Editing a nanobody against a DoxX family membrane protein

The target is a DoxX family membrane protein from Nocardia terpenica, and the binder is a nanobody.

Target sequence: MAQRLFGLTLRLFGLGLAGTGAAHFLAPEPFDRLTAVAFPDETRRWTLSNGATELILGLAVASRRTRLVGLAGFLAYAAFLTQRLISTQNSQN

Starting nanobody: QVQLQESGGGLVQAGGSLRLSCAASGSTFGIILMGWYRQAPGKLRELVAAILIAGITYYADSVKGRFTISRDNAKNTVYLQMNSLKAEDTAVYYCNAYALRNFMVDEYWGQGTQVTVSS

In silico complex, binder last:
């Protein structure tokens, strides 16, 4: 039971992440404002790049067969975003 | 590098149909999305339809129910079937593709194909 609920939770999280990623391509303008916080240069390109990455990782997490690779990739991506945000904030302040 | 070649544009009477094709060639690995934009004179380029690697499709409200995007995986080709065409669909239609490599998206565009809908 707990194992099944955990798998469902990860599937829903992965689908949500993929949906958010796809939204970057449908309506990039709102995402550009958020993206600029960490990526003030070439913001649109980074909005689309982050959207694409989220789409792929979200789909990987949603599938049981690729879930472990997807979660590892998500952690690596989160570390990349955190490093970039810290670096950008340091140069702006 | 990806090259996109559009075909299928032309002149058609209102209520008619056209089918646009966009063939992708070159380094097509990593393409995650292909789609169609259109631009009428004096207007901004707008997204018409798109298809993602998972087969998920999107349509602008103005074309929903009339246009269908599809993909032939064997040919790296996407199609836009345009039915019930209206004068306001007159524009240059551009195929585009996004490829994800090394956490970075590269964007590719075709040269455009003219679609003219006459009354």
């Amino acid at each position: 039971m707990a194992q099944r609920l955990f798998g469902l939770t990860l599937r829903l999280f992965g689908l949500g992440l993929a949906g958010t990623g796809a939204a970057h391509f449908l309506a990039p303008e709102p995402f550009d404002r958020l993206t600029a916080v960490a990526f003030p240069d070439e913001t649109r390109r980074w909005t689309l790049s982050n959207g694409a990455t989220e789409l792929i990782l979200g789909l990987a997490v949603a599938s049981r067969r690729t879930r472990l690779v997807g979660l590892a990739g998500f952690l690596a991506y989160a570390a990349f975003l955190t490093q970039r945000l810290i670096s950008t904030q340091n140069s702006q302040n | 590098q990806v090259q996109l070649q559009e075909s299928g544009g032309g002149l058609v009477q209102a209520g008619g149909s056209l089918r646009l094709s966009c063939a992708a060639s070159g380094s097509t690995f990593g393409i995650i999305l292909m789609g169609w934009y259109r631009q009428a004179p004096g207007k901004l380029r707008e997204l018409v339809a798109a298809i993602l690697i998972a087969g998920i499709t999107y349509y602008a409200d103005s074309v929903k129910g009339r246009f269908t995007i599809s993909r032939d995986n064997a040919k790296n080709t996407v199609y836009l079937q345009m039915n019930s065409l209206k004068a306001e669909d007159t524009a240059v239609y551009y195929c585009n593709a996004y490829a994800l490599r090394n956490f970075m998206v590269d964007e590719y565009w075709g040269q455009g194909t003219q679609v003219t809908v006459s009354s």

All structures and binding effects described here are predicted by computation, and none has been measured. Residues are numbered sequentially along each chain, not by an antibody scheme.

The starting design lies against a helical, largely nonpolar surface. In CDR1, I32 touches target A52 and I56, and L33 meets target F25. In CDR2, L52 rests on target L55 and Y58 on target L26. CDR3 sets Y98 against target F25, L100 against A52, F103 against T53, and M104 against R45 and W46. Binder V105 lies along target L48 and S49, with backbone hydrogen bonds to R45 and S49, while binder D106 forms a salt bridge with R45.

Each round makes one edit to the incumbent, the best design so far, and is judged against it.

Round 1. Summary for F103N: a predicted setback. The CDR3 phenylalanine rests against target T53, whereas the asparagine variant cannot be placed reliably on the target. A small polar amide is probably a poor substitute for a broad nonpolar ring here. The starting design remains the incumbent.

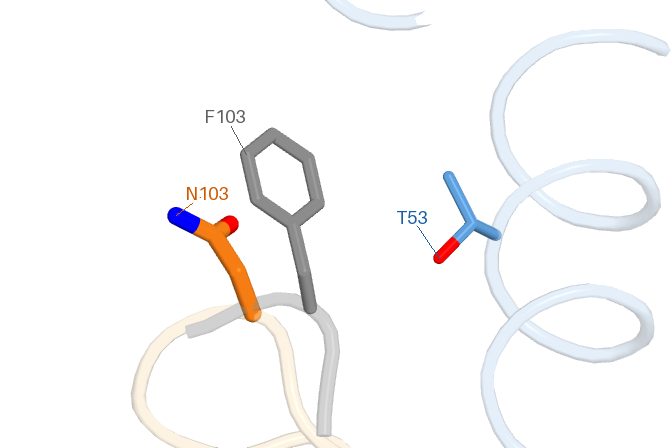
F103N near target T53, with the variant laid onto the earlier pose, the old side chain gray, the new one orange and target residues blue. Throughout, dashed lines are the polar contacts of just the one model drawn; a bond that most other predictions lack is treated as absent in the text.

Round 2. Binding-wise, the A54F variant is predicted to be essentially unchanged. Neither alanine nor phenylalanine at this CDR2 position keeps a steady hold on the target, so the added ring seems to find nothing to cover. The edit is not kept.

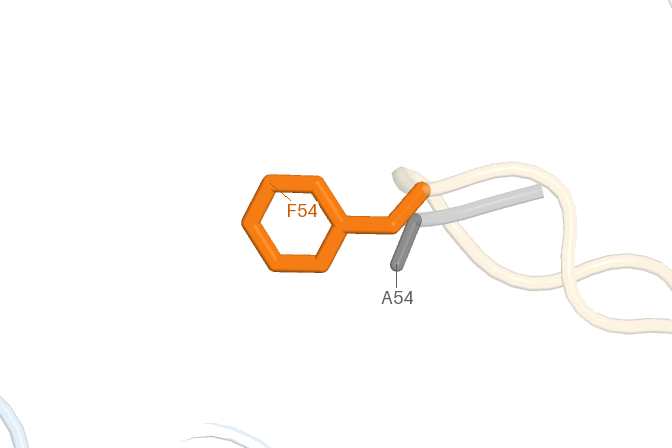
A54F, with the old binder laid onto the new pose and no target residue near enough to draw.

Round 3. Per the computation, F103T appears to compromise binding. The ring that meets target T53 is removed, and again no dependable pose emerges. Threonine and asparagine are both smaller and more polar than phenylalanine, so either property could be responsible. F103 stays.

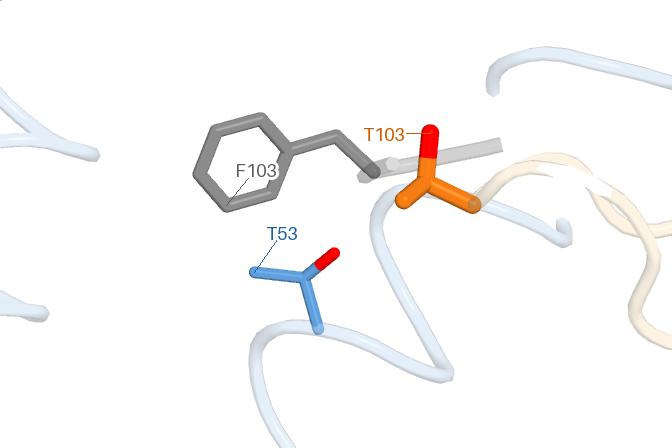
F103T beside target T53.

Round 4. Summary for Y98S: a setback in predicted binding. This CDR3 tyrosine lies against target F25, and with serine the binder's placement becomes uncertain. Serine retains a hydroxyl but has neither the reach nor the flat surface to cover a phenyl ring, which may account for the loss. Y98 stays.

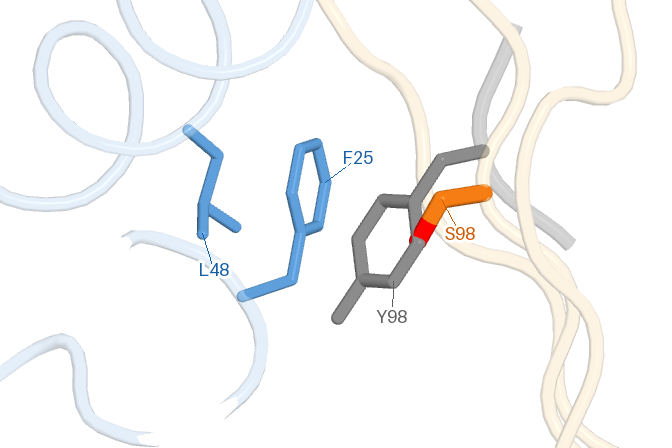
Y98S with target F25 and L48.

Round 5. Binding-wise, the I32V variant is modelled as improved. Valine, one carbon shorter, still touches target A52 and I56 from CDR1. The gains come in CDR2, where binder L52 reaches target A22 and binder I53 meets target L55 and L59. Trimming the side chain may let the neighboring loop settle closer. This variant becomes the incumbent.

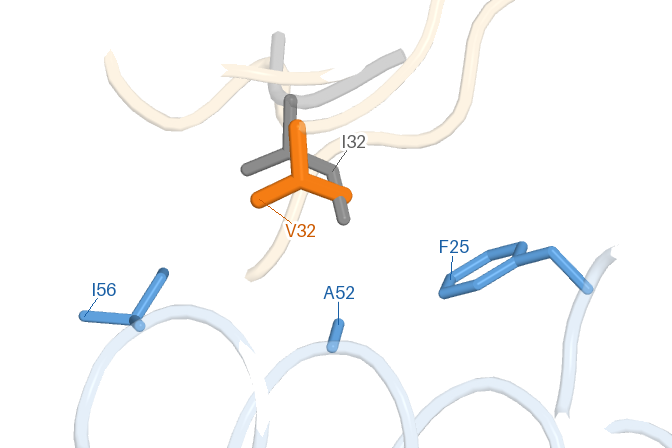
I32V among target F25, A52 and I56.

Round 6. Per the prediction, L100F appears to boost binding greatly. Leucine at this CDR3 position touches only target A52, while phenylalanine extends across A52, T53 and I56. Elsewhere, framework L47 gains target L26, binder M104 gains S49, and binder V105 gains F25. Binder V32 gives up target A52, and binder L52 gives up L55. Alanine's small side chain plausibly leaves room on the helix for a ring, with T53 and I56 as its borders. L100F is carried forward with I32V.

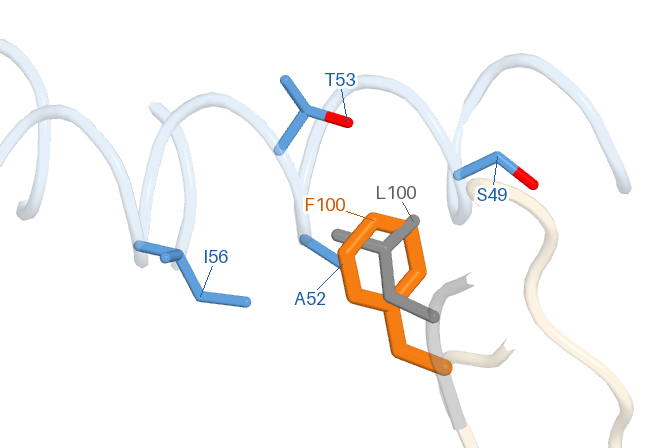
L100F with target S49, A52, T53 and I56.

Round 7. Summary for A99D: a computed setback. Neither residue makes steady contact with the target, so the contacts do not explain the result. A charge between binder Y98 and F100 might disturb the shape of CDR3, but that is conjecture. A99 stays.

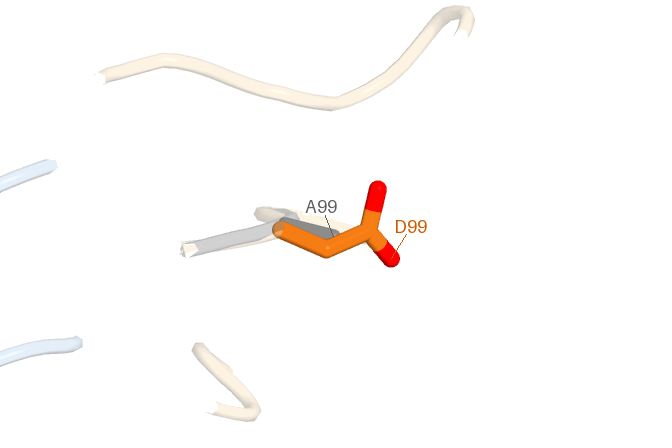
A99D, with no target residue close enough to be shown.

Round 8. Binding-wise, the M104I variant is expected to be about the same. Isoleucine keeps methionine's contacts with target R45 and W46 but lets go of S49, and the backbone hydrogen bond from binder V105 to R45 disappears. Nonpolar cover for the tryptophan and the arginine's carbon chain may be the main job here, and either residue can supply it. The incumbent keeps M104.

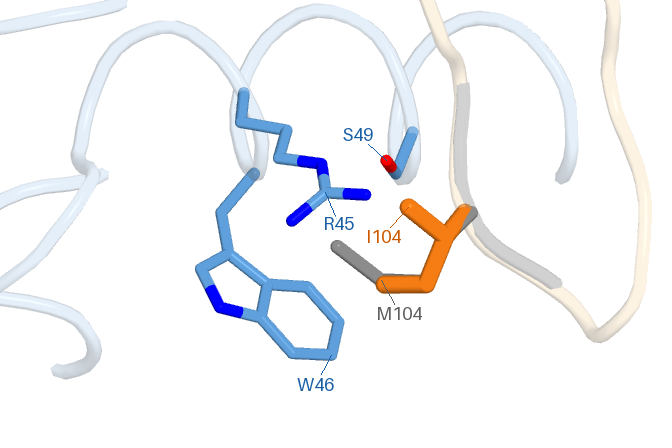
M104I next to target R45, W46 and S49.

Round 9. Per the modelling, E107N appears to compromise binding severely. This CDR3 position has no lasting target contact before or after, leaving the drop unexplained by the interface. The glutamate could support the loop's conformation or contribute through its negative charge. The edit is discarded.

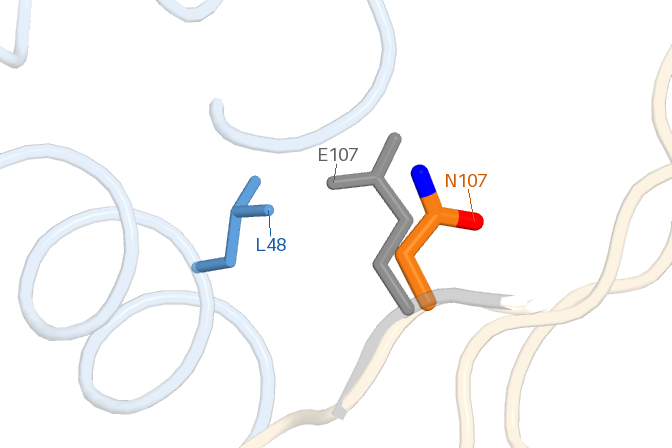
E107N in the vicinity of target L48.

Round 10. Summary for Y58R: a large predicted setback. Arginine preserves the CDR2 tyrosine's contact with target L26 and adds a hydrogen bond to its backbone. Binder V32 also regains target A52, and binder L52 reaches F25. However, binder L47 loses target L26, I53 loses L59, and M104 loses S49. The new bond apparently cannot compensate for trading a rigid ring for a flexible, charged chain beside a leucine. Y58 stays.

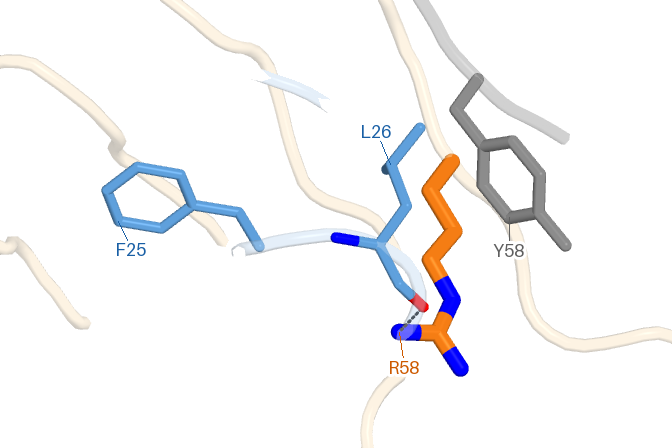
Y58R with target F25 and L26.

Round 11. Binding-wise, the L33I variant is predicted to be impaired. Both isomers touch target F25 from CDR1, so the contacts alone do not separate them. Isoleucine branches closer to the backbone, which may present a less suitable shape to the ring. The edit is dropped.

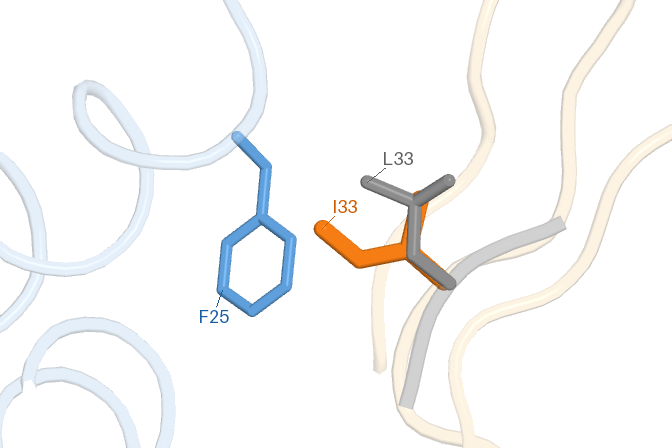
L33I against target F25.

Round 12. Per the computation, F103L appears to be neutral for binding. In the incumbent, F103 only grazes target S49, and leucine does likewise. Together with the asparagine and threonine results, this suggests that the position needs nonpolar bulk but not necessarily a ring, although those edits were made on the starting design. F103 is retained.

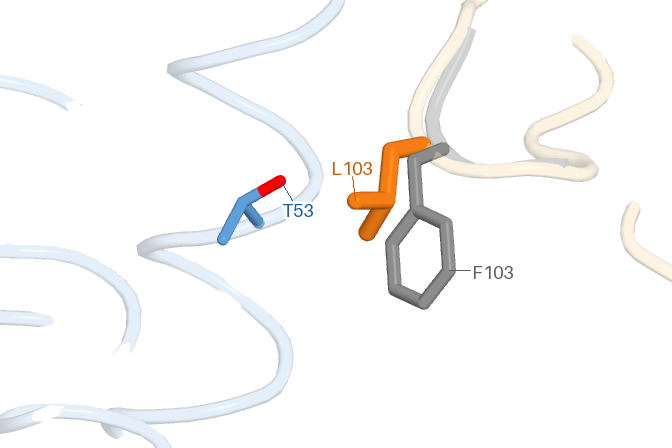
F103L near target T53.

Round 13. Summary for V105A: a modelled setback. Alanine holds on to target L48 and S49 and keeps the backbone hydrogen bond to S49, but it loses both F25 and the backbone bond to R45. Binder F100 picks up target S49, without making up the difference. Valine's branches probably fill the space between target F25 and L48 and help steady the CDR3 backbone. V105 stays.

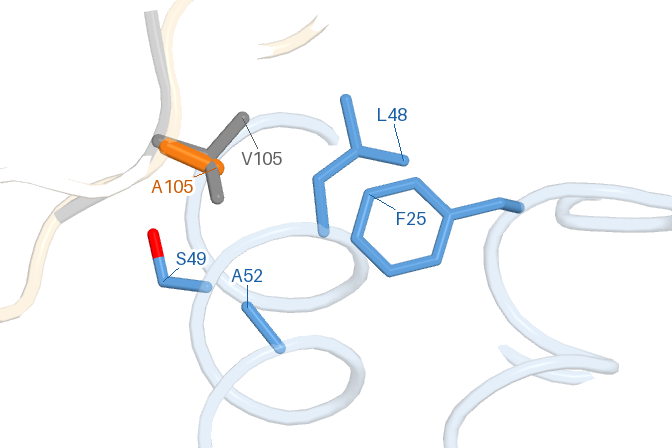
V105A among target F25, L48, S49 and A52.

Round 14. Binding-wise, the Y58V variant is computed to be heavily impaired. Valine still touches target L26, but binder L47 loses that residue and binder M104 loses target S49, just as with arginine. Since a long charged chain and a short nonpolar one both fare badly, tyrosine's broad ring may be what holds this part of the interface in position. The edit is set aside.

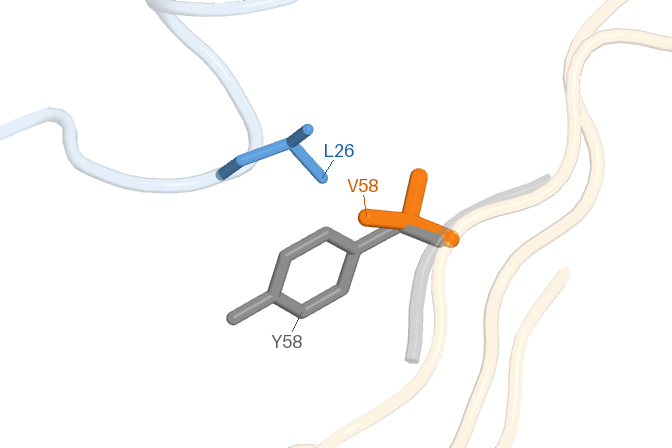
Y58V beside target L26.

Round 15. Per the prediction, V32N appears to compromise binding sharply. In the incumbent, this valine sits against target F25; with asparagine, no trustworthy pose is found. The residues are similar in size, so the likely problem is a polar amide on a nonpolar surface. V32 stays.

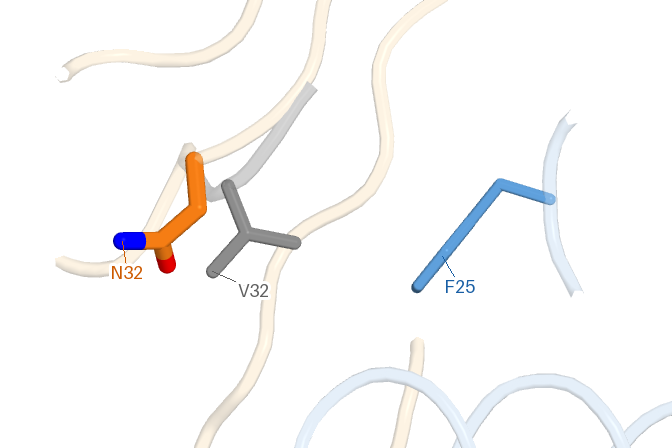
V32N near target F25, with the variant laid onto the earlier pose.

Round 16. Summary for I53N: a major setback in predicted binding. The CDR2 isoleucine nestles against target L55 and L59, while the asparagine variant has no well-defined position on the target. Leucine side chains offer no hydrogen-bond partners to an amide, which probably makes it costly to bury here. I53 is retained.

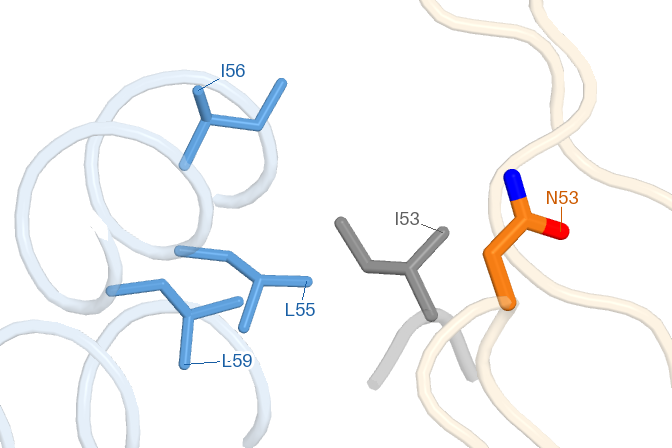
I53N with target L55, I56 and L59, the variant overlaid on the earlier pose.

Round 17. Binding-wise, the Y98F variant is modelled as impaired. Phenylalanine touches target F25 and L48 just as tyrosine does, and only the hydroxyl is missing. That group seems to matter, though no target contact shows why. Given the serine result, the position appears to need the ring and hydroxyl together. Y98 stays.

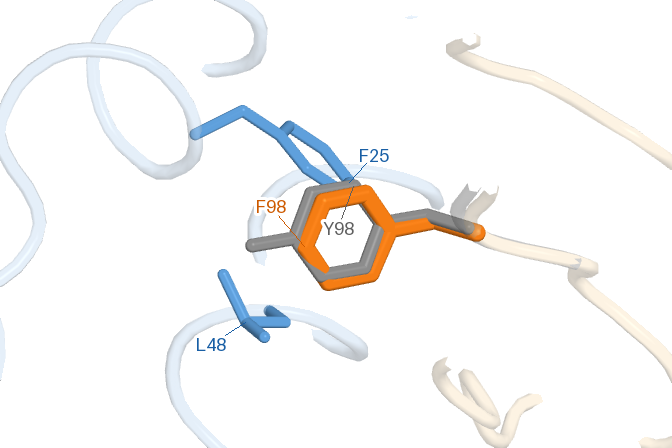
Y98F with target F25 and L48.

Round 18. Per the modelling, L33Y appears to boost binding. Target F25 is the partner both before and after, so no new contact accounts for the gain. Tyrosine may cover that ring more fully through aromatic contact, which fits the isoleucine result in suggesting that shape matters here. This variant becomes the incumbent.

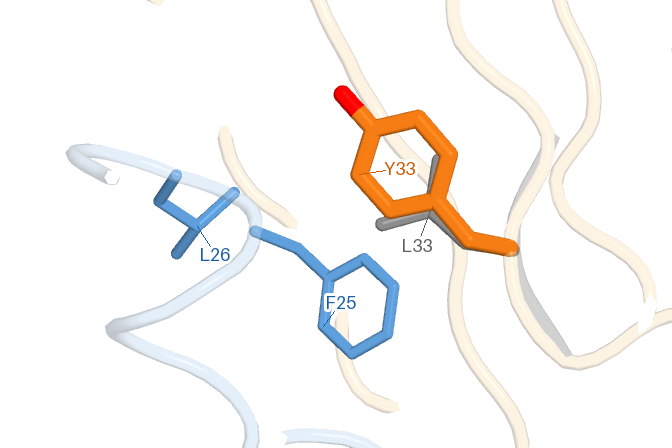
L33Y beside target F25 and L26.

The best design overall carries I32V, L100F and L33Y. It is predicted to bind far better than the starting nanobody, and its interface is modelled with confidence.

Final nanobody: QVQLQESGGGLVQAGGSLRLSCAASGSTFGIVYMGWYRQAPGKLRELVAAILIAGITYYADSVKGRFTISRDNAKNTVYLQMNSLKAEDTAVYYCNAYAFRNFMVDEYWGQGTQVTVSS

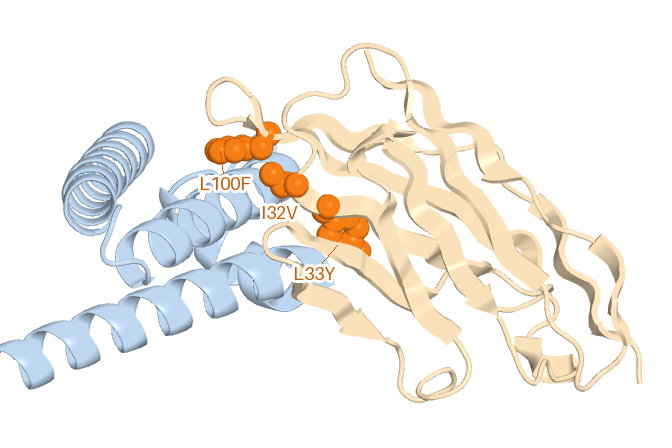
The whole final complex, with the target pale blue, the binder pale orange and the side chains that differ from the start as orange spheres.

For this target, the predictions favor close nonpolar coverage with a few well-placed aromatic rings. Target F25 is a focal point, best met by a compact valine at binder position 32 and tyrosines at 33 and 98. Phenylalanine at 100, the largest single predicted gain, spans target A52, T53 and I56. Tyrosine at 58 covers target L26 alongside framework L47, and nonpolar CDR2 residues take care of target A22, L55 and L59, with isoleucine favored over asparagine at 53.

Further along CDR3, the predictions favor valine at 105, lying against target L48 and S49 and hydrogen bonding through its backbone to R45 and S49. The salt bridge from binder D106 to target R45 is present in both the starting and final designs, though no edit tests it. There is latitude for phenylalanine or leucine at 103, methionine or isoleucine at 104, and alanine or phenylalanine at 54.

The predictions argue against small polar residues at 32, 53, 98 and 103, isoleucine at 33, shrinking V105, removing the hydroxyl of Y98, and replacing Y58, even for an extra hydrogen bond. They also favor leaving A99 and E107 in place, although neither makes steady contact with the target.